The target is the crossover junction endodeoxyribonuclease RuvC from an Omnitrophica bacterium.

Target sequence: MRILGVDPGLGITGYGVIEAGAGRFKLLEAGIVKSSSRHTLAQRLTSLYRGIRDVVREYRPTDLILEKLYSHYRHQMTAIAMAHARGVIALTAGEFPRLRLVSYSAKRIKKALTGNGNASKMQVQRTVQGILRLKKLPAPADVSDALALAIAHAYITRANRNREEG

Starting nanobody, numbered sequentially along the chain: QVKLQQSGGGLVQPGGSLRLSCAASESIRFINSMGWYRQAPGNQRELVATIYFRSEPEYADSVKGRFTISRDNAKNTVYLQMNNLEPGDTAVYYCNLNTGVSLSDEDDYWGQGTQVTVSS

The predicted pose of the binder on its target:
């Protein structure tokens, strides 16, 4: 199973592609899609679209994972920028008929990774580091967060499959 | 430990072209960015060009339209094509790699340096 996690942001979007199988994870690619604040909104969204589309074309994941949006963000401009970026990622998934777009709450992601739905961001990032056997935390934090989404999805789908079979 | 091996460079007349290469010992799919910096004698090292793995490249204003940065993922190599070279481009050129996944953003790796000399 090949899974793409995406942590959207207008200036920096983190992404990570993992292959999950036989109880193991293989990191295939991780990084950022960056755009300049000197560019127009349309130019920035185009760059984001092209970056993520190229990842999907190369790795052909079956699932693209996002975090669910919440209507109660304290920083409205940050939420708006994230919604623009998230919309472009959803559009990208829509272009690929065999790519399923999946969203999870932050609490569900945290619980899947750490066993604690209220885990801190640092606890989640260190868990990602440990699972993937990375020497240091992935940076910027957007990359760690994207990998967390992908790993969480792999755990959640394994647990669902086990209940159905057994 | 990432290691960067640079090649290319040399002496060229004004208006000439050179291509610099930088090969990484590990997959460049695990990096945030690679770039080229240059340092002329008596000056500080300055950014020339940066390539992000999934984003459009960025260039210093002084080289826009003349230099092109590109990558070959199969060879883990980044290239700097330098056209219409000017005497002011004379410097030691350093490849830089900023890692993301295996290492923190604080882990910058540098190539050994390649001399580029533009003179008549």
């Amino acid at each position: 199973m090949r899974i793409l996690g995406v942590d959207p942001g207008l200036g920096i979007t983190g992404y990570g592609v993992i292959e999950a199988g036989a109880g193991r994870f293989k990191l295939l690619e991780a990084g950022i899609v960056k755009s300049s604040s000197r560019h127009t909104l349309a130019q920035r969204l185009t760059s984001l679209y092209r970056g993520i589309r190229d990842v999907v074309r190369e790795y052909r994941p079956t699932d693209l994972i996002l975090e669910k949006l919440y209507s109660h963000y304290r920083h409205q401009m940050t939420a708006i920028a994230m919604a623009h970026a998230r919309g472009v990622i959803a559009l990208t998934a829509g272009e690929f008929p065999r790519l399923r777009l999946v969203s999870y709450s932050a609490k569900r992601i945290k619980k899947a990774l750490t066993g604690n739905g209220n885990a801190s961001k640092m606890q989640v990032q260190r868990t990602v580091q440990g699972i993937l056997r990375l020497k240091k935390l992935p940076a910027p934090a957007d990359v760690s967060d994207a990998l967390a989404l992908a790993i969480a999805h792999a755990y959640i789908t394994r647990a669902n499959r086990n209940r159905e079979e057994g | 430990q990432v290691k960067l091996q640079q090649s290319g460079g040399g002496l060229v007349q004004p208006g000439g072209s050179l291509r610099l290469s930088c090969a990484a010992s590990e997959s460049i799919r695990f990096i945030n960015s690679m770039g080229w910096y240059r340092q002329a004698p008596g000056n500080q090292r300055e950014l020339v060009a940066t390539i992000y793995f999934r984003s459009e490249p960025e260039y210093a204003d002084s080289v826009k339209g003349r230099f092109t940065i590109s990558r070959d993922n199969a060879k883990n190599t980044v290239y700097l094509q330098m056209n219409n070279l000017e005497p002011g481009d004379t410097a030691v050129y350093y490849c830089n790699l900023n890692t993301g996944v295996s290492l923190s953003d604080e882990d910058d790796y540098w190539g050994q340096g390649t001399q580029v000399t533009v003179s008549s």

All structures and outcomes here are computed, with each effect inferred by comparing predicted interfaces rather than measured.

## Positions 54 and 100

With the starting nanobody as baseline, what happens on changing arginine 54 to asparagine in CDR2 and glycine 100 to aspartate in CDR3?

Result: The variant scores far below the baseline and has no reliable placement. Baseline Arg54 forms salt bridges with target Glu29 and Glu58 and lies against Tyr15, Gly51 and Val55. Short, neutral asparagine cannot form salt bridges. Aspartate adds charge where Gly100 hydrogen-bonds to target Ala139, backbone to backbone. Either could be responsible.

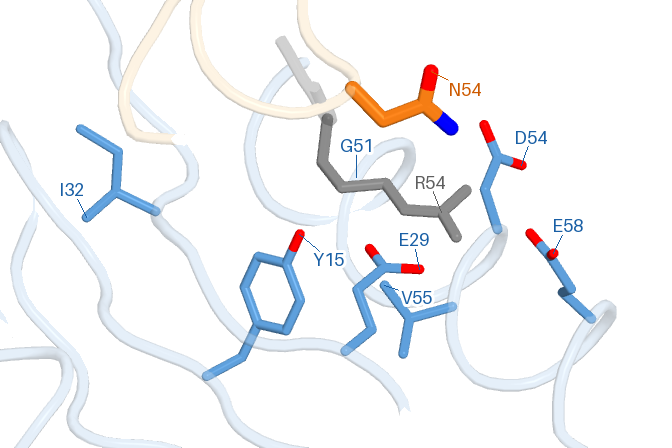
Arginine 54 to asparagine, overlaid on the baseline pose near target Tyr15, Glu29 and Glu58, with the old side chain gray, the new orange and target residues blue. Each close-up shows one of several predicted models, with close polar atoms joined by dashes; the text goes by what most predictions agree on, which may be fewer bonds.

## Positions 52 and 54

What about tyrosine 52 to tryptophan with arginine 54 to asparagine, both in CDR2?

Result: Binding is predicted to weaken greatly, and the pose is uncertain. Baseline Tyr52 rests against target Lys34 and hydrogen-bonds to it. Tryptophan is bulkier and lacks the hydroxyl, but losing Arg54 could be explanation enough.

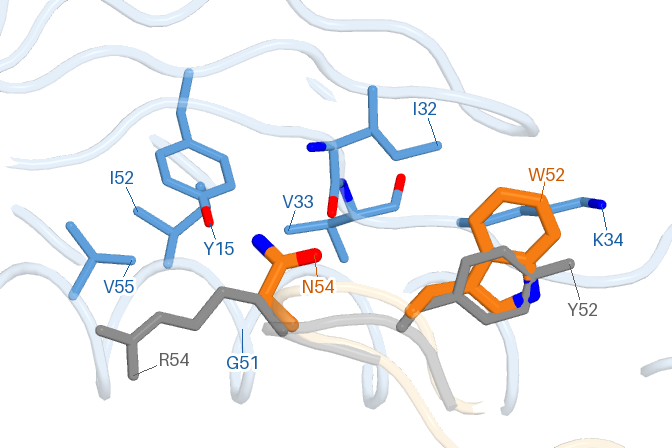
Tyrosine 52 to tryptophan and arginine 54 to asparagine, overlaid on the baseline pose near target Tyr15 and Lys34.

## Positions 54 and 104

How does arginine 54 to tyrosine fare alongside serine 104 to glutamate in CDR3?

Result: It is far inferior by the score, with no dependable pose. Binder Ser104 has no lasting target contact, so suspicion falls on position 54. Tyrosine offers packing surface but no positive charge for the target's glutamates.

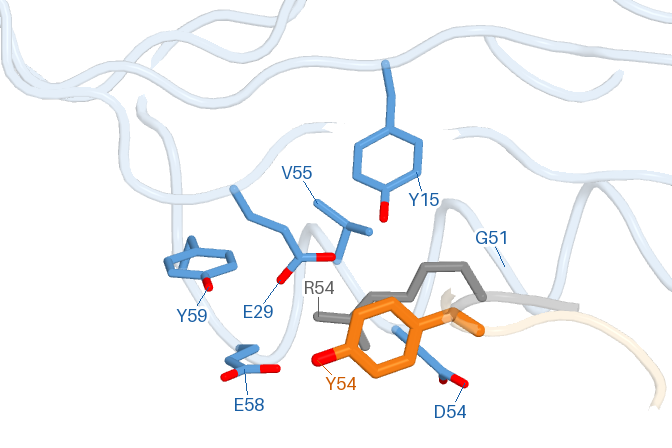
Arginine 54 to tyrosine, overlaid on the baseline pose near target Tyr15, Glu29 and Glu58.

## Positions 101 and 105

Suppose CDR3 takes valine 101 to glutamate and aspartate 105 to tryptophan?

Result: The variant is less likely to bind, by the model, and its placement is unclear. Baseline Val101 nestles against target Ala30 and Leu134, whereas Asp105 has no consistent partner. Putting a charge on that nonpolar patch is the likelier cost.

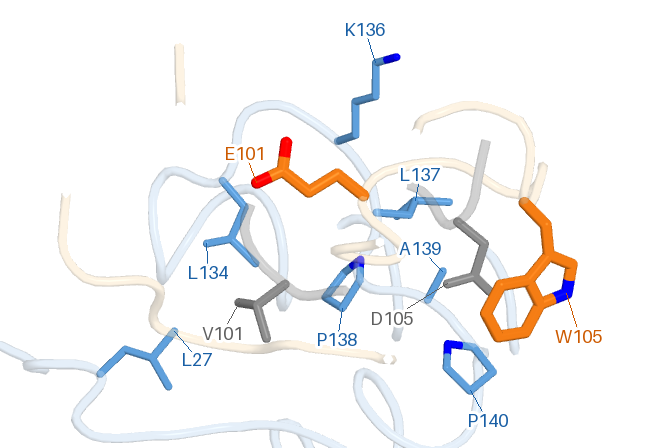
Valine 101 to glutamate and aspartate 105 to tryptophan, overlaid on the baseline pose near target Leu134 and Lys136.

## Positions 106 and 107

What follows from glutamate 106 to aspartate and aspartate 107 to tyrosine in CDR3?

Result: The variant scores above the baseline and replaces it. Binder position 107 gives up its salt bridge with target Lys136, but Asp106 forms one where Glu106 had no steady contact. Tyr107 spreads over target Lys136, Leu137 and Ala139 and hydrogen-bonds to the Leu137 backbone. The pair seems to keep the charge pairing while adding aromatic packing. Elsewhere, binder Ser102 gains a backbone hydrogen bond with target Lys135 and packing on Lys136, and binder Asp61 pairs with target Arg38.

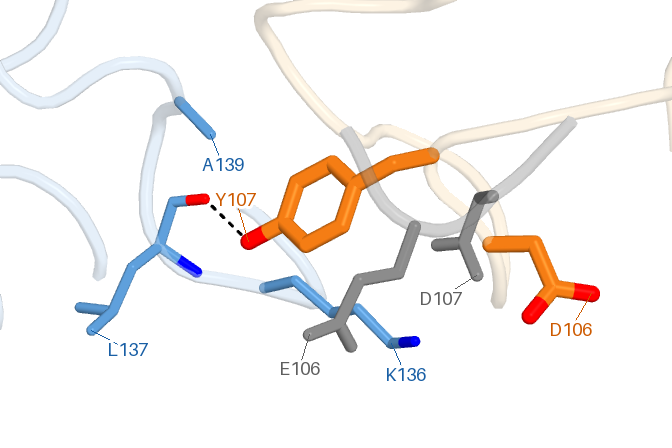
Glutamate 106 to aspartate and aspartate 107 to tyrosine, beside target Lys136, Leu137 and Ala139.

## Positions 31 and 54

What comes of isoleucine 31 to glutamine in CDR1 with arginine 54 to lysine?

Result: The model finds binding much less likely and gives no trustworthy pose. Binder Ile31 only grazes target Ala30, so position 54 again seems the likelier cause. Lysine keeps the charge but lacks arginine's broad guanidinium group, which may be needed to engage target Glu29 and Glu58 together.

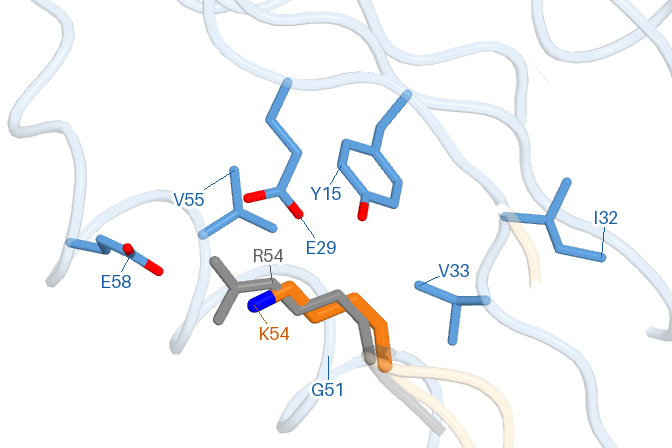
Arginine 54 to lysine, near target Tyr15, Glu29 and Glu58.

## Positions 55 and 100

How does the design respond to serine 55 to glutamine in CDR2 and glycine 100 to phenylalanine?

Result: It scores far below the baseline and cannot be placed with confidence. Baseline Ser55 hydrogen-bonds to the backbone of target Lys34, and Gly100 to that of Ala139. Both sit close to the target's main chain, where long or bulky replacements may not fit.

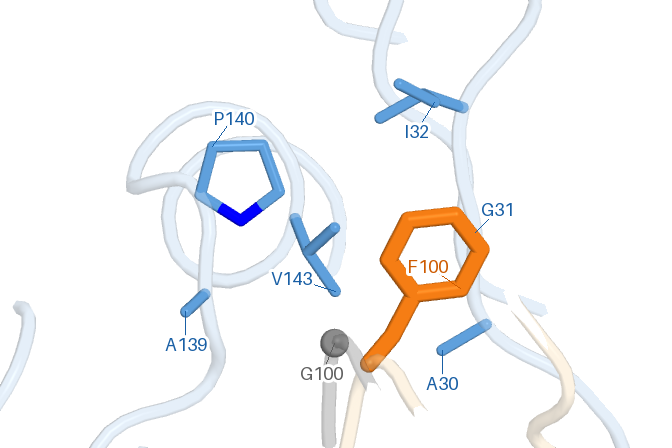
Glycine 100 to phenylalanine, near target Ala30, Ala139 and Val143.

## Positions 29 and 30

In CDR1, what is the effect of arginine 29 to leucine and phenylalanine 30 to asparagine?

Result: The pair is predicted to weaken binding. Binder Arg29 has salt bridges with target Glu29 and Glu58 and a hydrogen bond to Tyr59, while leucine merely brushes Leu28. Binder Phe30 covers target Leu27, Leu28 and Glu29, while asparagine reaches only Leu27. Binder Ser102 also stops packing on target Lys136. Lost charge pairing and lost nonpolar surface may both contribute.

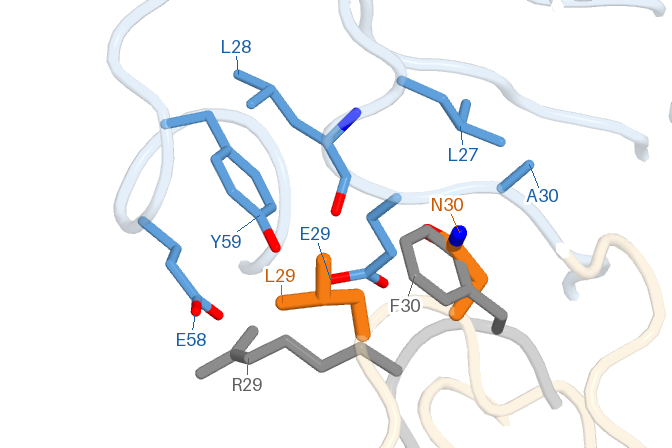
Arginine 29 to leucine and phenylalanine 30 to asparagine, near target Leu27, Leu28 and Glu58.

## Positions 29 and 107

What if arginine 29 to serine accompanies tyrosine 107 to aspartate?

Result: The variant is far inferior by the score, and no convincing pose emerges. Serine cannot reproduce binder Arg29's salt bridges, and aspartate removes the ring lying across target Lys136, Leu137 and Ala139. Weakening separate patches at once may explain the large drop.

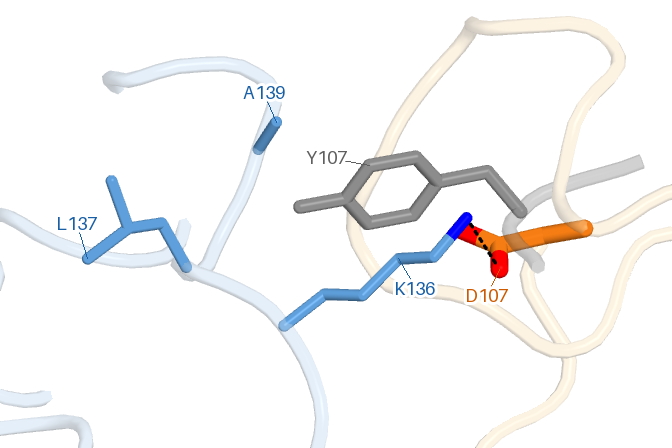
Tyrosine 107 to aspartate, beside target Lys136, Leu137 and Ala139.

## Positions 103 and 104

Where do leucine 103 to arginine and serine 104 to asparagine, in CDR3, leave the design?

Result: They are predicted to strengthen binding, and the variant becomes the baseline. Binder Leu103 only skims target Leu134 and Lys135, whereas Arg103 packs against Leu134 and hydrogen-bonds to the Leu132 backbone. Arginine's long stem and polar tip suit such a pairing. Asn104, like the serine, stays peripheral, and binder Ser102 loses its packing on target Lys136. The contacts point toward Arg103, though it is not tested alone.

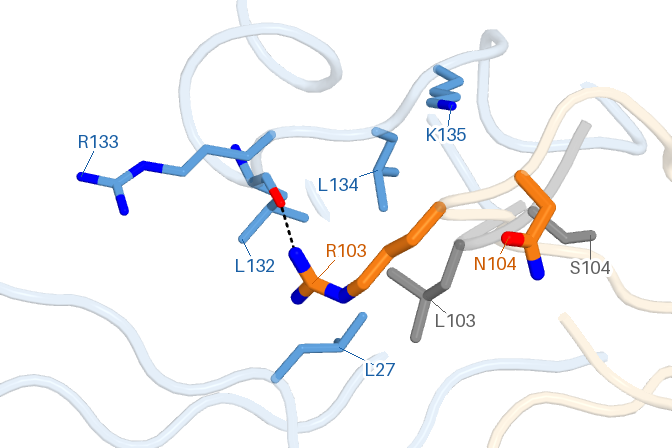
Leucine 103 to arginine and serine 104 to asparagine, near target Leu132, Leu134 and Lys135.

## Positions 29 and 106

How do arginine 29 to lysine and aspartate 106 to glutamate compare?

Result: The variant scores about level with the baseline, which is retained. Binder Lys29 keeps the salt bridge with target Glu58 but drops the hydrogen bond to Tyr59. Binder Asp106 now has only glancing contact with target Lys136, as does glutamate. Both substitutions preserve charge, which seems sufficient here.

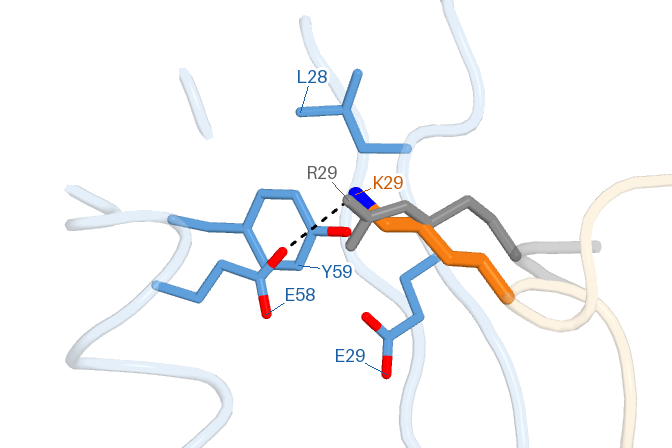
Arginine 29 to lysine, near target Glu58 and Tyr59.

## Positions 54 and 100 revisited

What does the model make of arginine 54 to methionine with glycine 100 to lysine?

Result: Binding is predicted to be much weaker, with the pose unresolved. Methionine might mimic arginine's packing on target Tyr15 and Val55, but not its salt bridges. Lysine brings a long, charged chain to the close approach at target Ala139. Their effects cannot be separated.

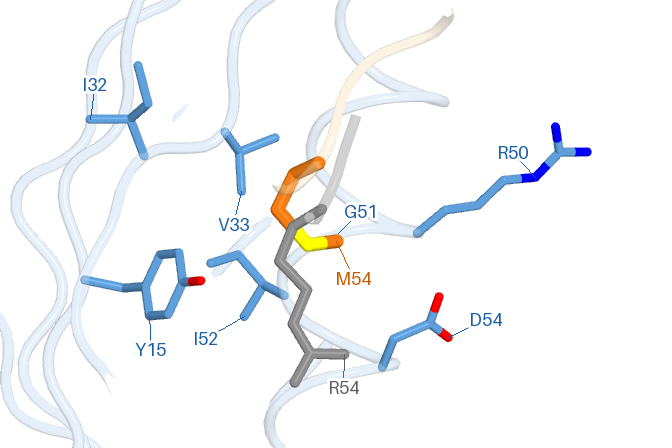
Arginine 54 to methionine, overlaid on the baseline pose near target Tyr15 and Gly51.

## Positions 54 and 102

And arginine 54 to lysine with serine 102 to glycine in CDR3?

Result: This scores far below the baseline and lacks a credible pose. Binder Ser102 bonds to target Lys135 through its backbone, which glycine could also do, although it may loosen the loop. Lys54 has now fared poorly with different partners, suggesting that charge alone is insufficient there.

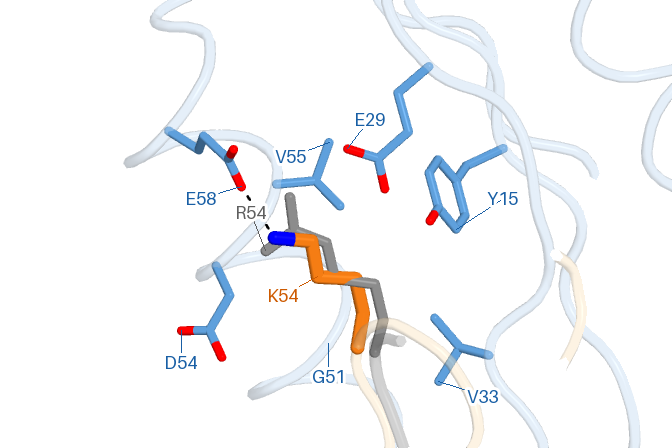
Arginine 54 to lysine, beside target Glu29, Val55 and Glu58.

## Positions 99 and 100

What happens with threonine 99 to isoleucine and glycine 100 to proline in CDR3?

Result: The variant is superior by the score and becomes the baseline. Binder Pro100 keeps the backbone hydrogen bond with target Ala139 and adds packing against Ala30, Gly31 and Val143. Its compact nonpolar ring plausibly fills a space unsuited to aspartate, phenylalanine or lysine, and may stiffen the loop. Ile99, like the threonine, hardly meets target Ala139, though it could still contribute.

The gain comes despite losses. Binder Arg29 leaves target Glu58 and Tyr59 to hydrogen-bond with the Leu27 backbone, and binder Ser102 loses its bond to target Lys135.

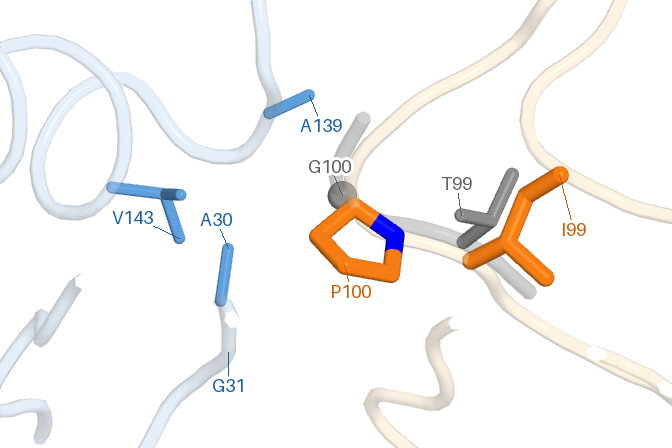
Threonine 99 to isoleucine and glycine 100 to proline, near target Ala30, Gly31, Ala139 and Val143.

## Positions 102 and 107

What about serine 102 to proline with tyrosine 107 to asparagine?

Result: The variant is less likely to bind, by the model. Binder Pro102 packs against target Lys136 and Leu137, where serine made little contact. However, binder Asn107 retains only target Ala139, losing tyrosine's packing on Lys136 and hydrogen bond to the Leu137 backbone. That loss probably outweighs the new packing.

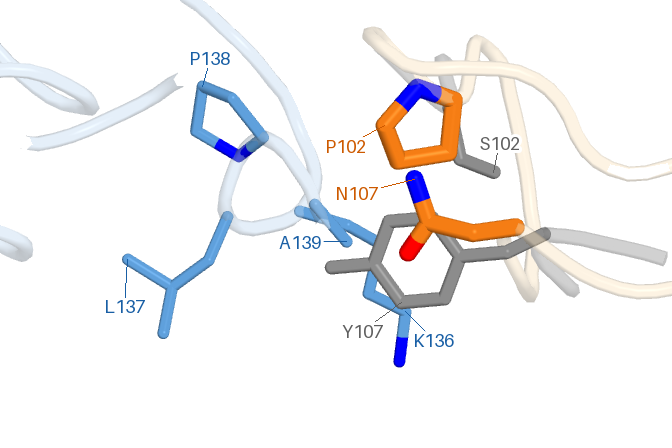
Serine 102 to proline and tyrosine 107 to asparagine, near target Lys136, Leu137 and Ala139.

## What the predictions favor

The best design carries Ile99, Pro100, Arg103, Asn104, Asp106 and Tyr107. It scores far above the starting nanobody, and its interface is predicted with moderate confidence.

Final sequence: QVKLQQSGGGLVQPGGSLRLSCAASESIRFINSMGWYRQAPGNQRELVATIYFRSEPEYADSVKGRFTISRDNAKNTVYLQMNNLEPGDTAVYYCNLNIPVSRNDDYDYWGQGTQVTVSS

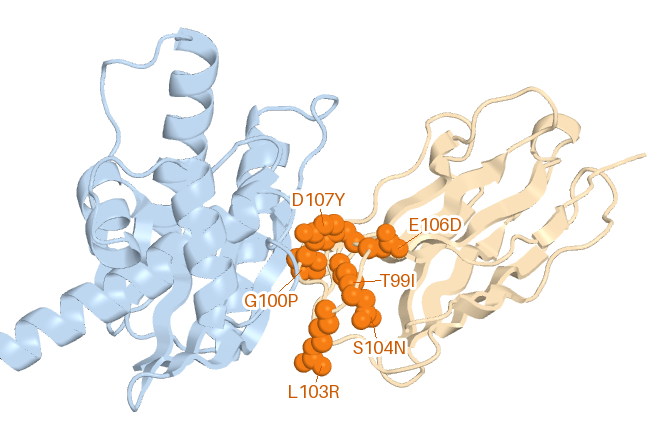
The final complex, with the target pale blue, the binder pale orange and side chains that differ from the start as orange spheres.

The predictions favor arginine at binder position 54, pairing with target Glu29 and Glu58. Every variant replacing it scores far lower, although each carries another substitution. Nearby, binder Tyr52 and Ser55 hold target Lys34. In CDR1, the model appears to prefer an aromatic residue at 30, over target Leu27 and Leu28, and arginine or lysine at 29.

In CDR3, the predictions favor compact nonpolar residues at 100 and 101, with proline against target Ala30, Gly31 and Val143 and valine against Leu27 and Leu134. They also favor tyrosine at 107, along the target's Lys136 to Ala139 loop. Arg103's role is less certain, since it is not among the final design's main contacts. The changes to avoid, by the model, are replacing Arg54, putting charge or bulk at 100, putting charge at 101, and trading the rings at 30 or 107 for small polar side chains.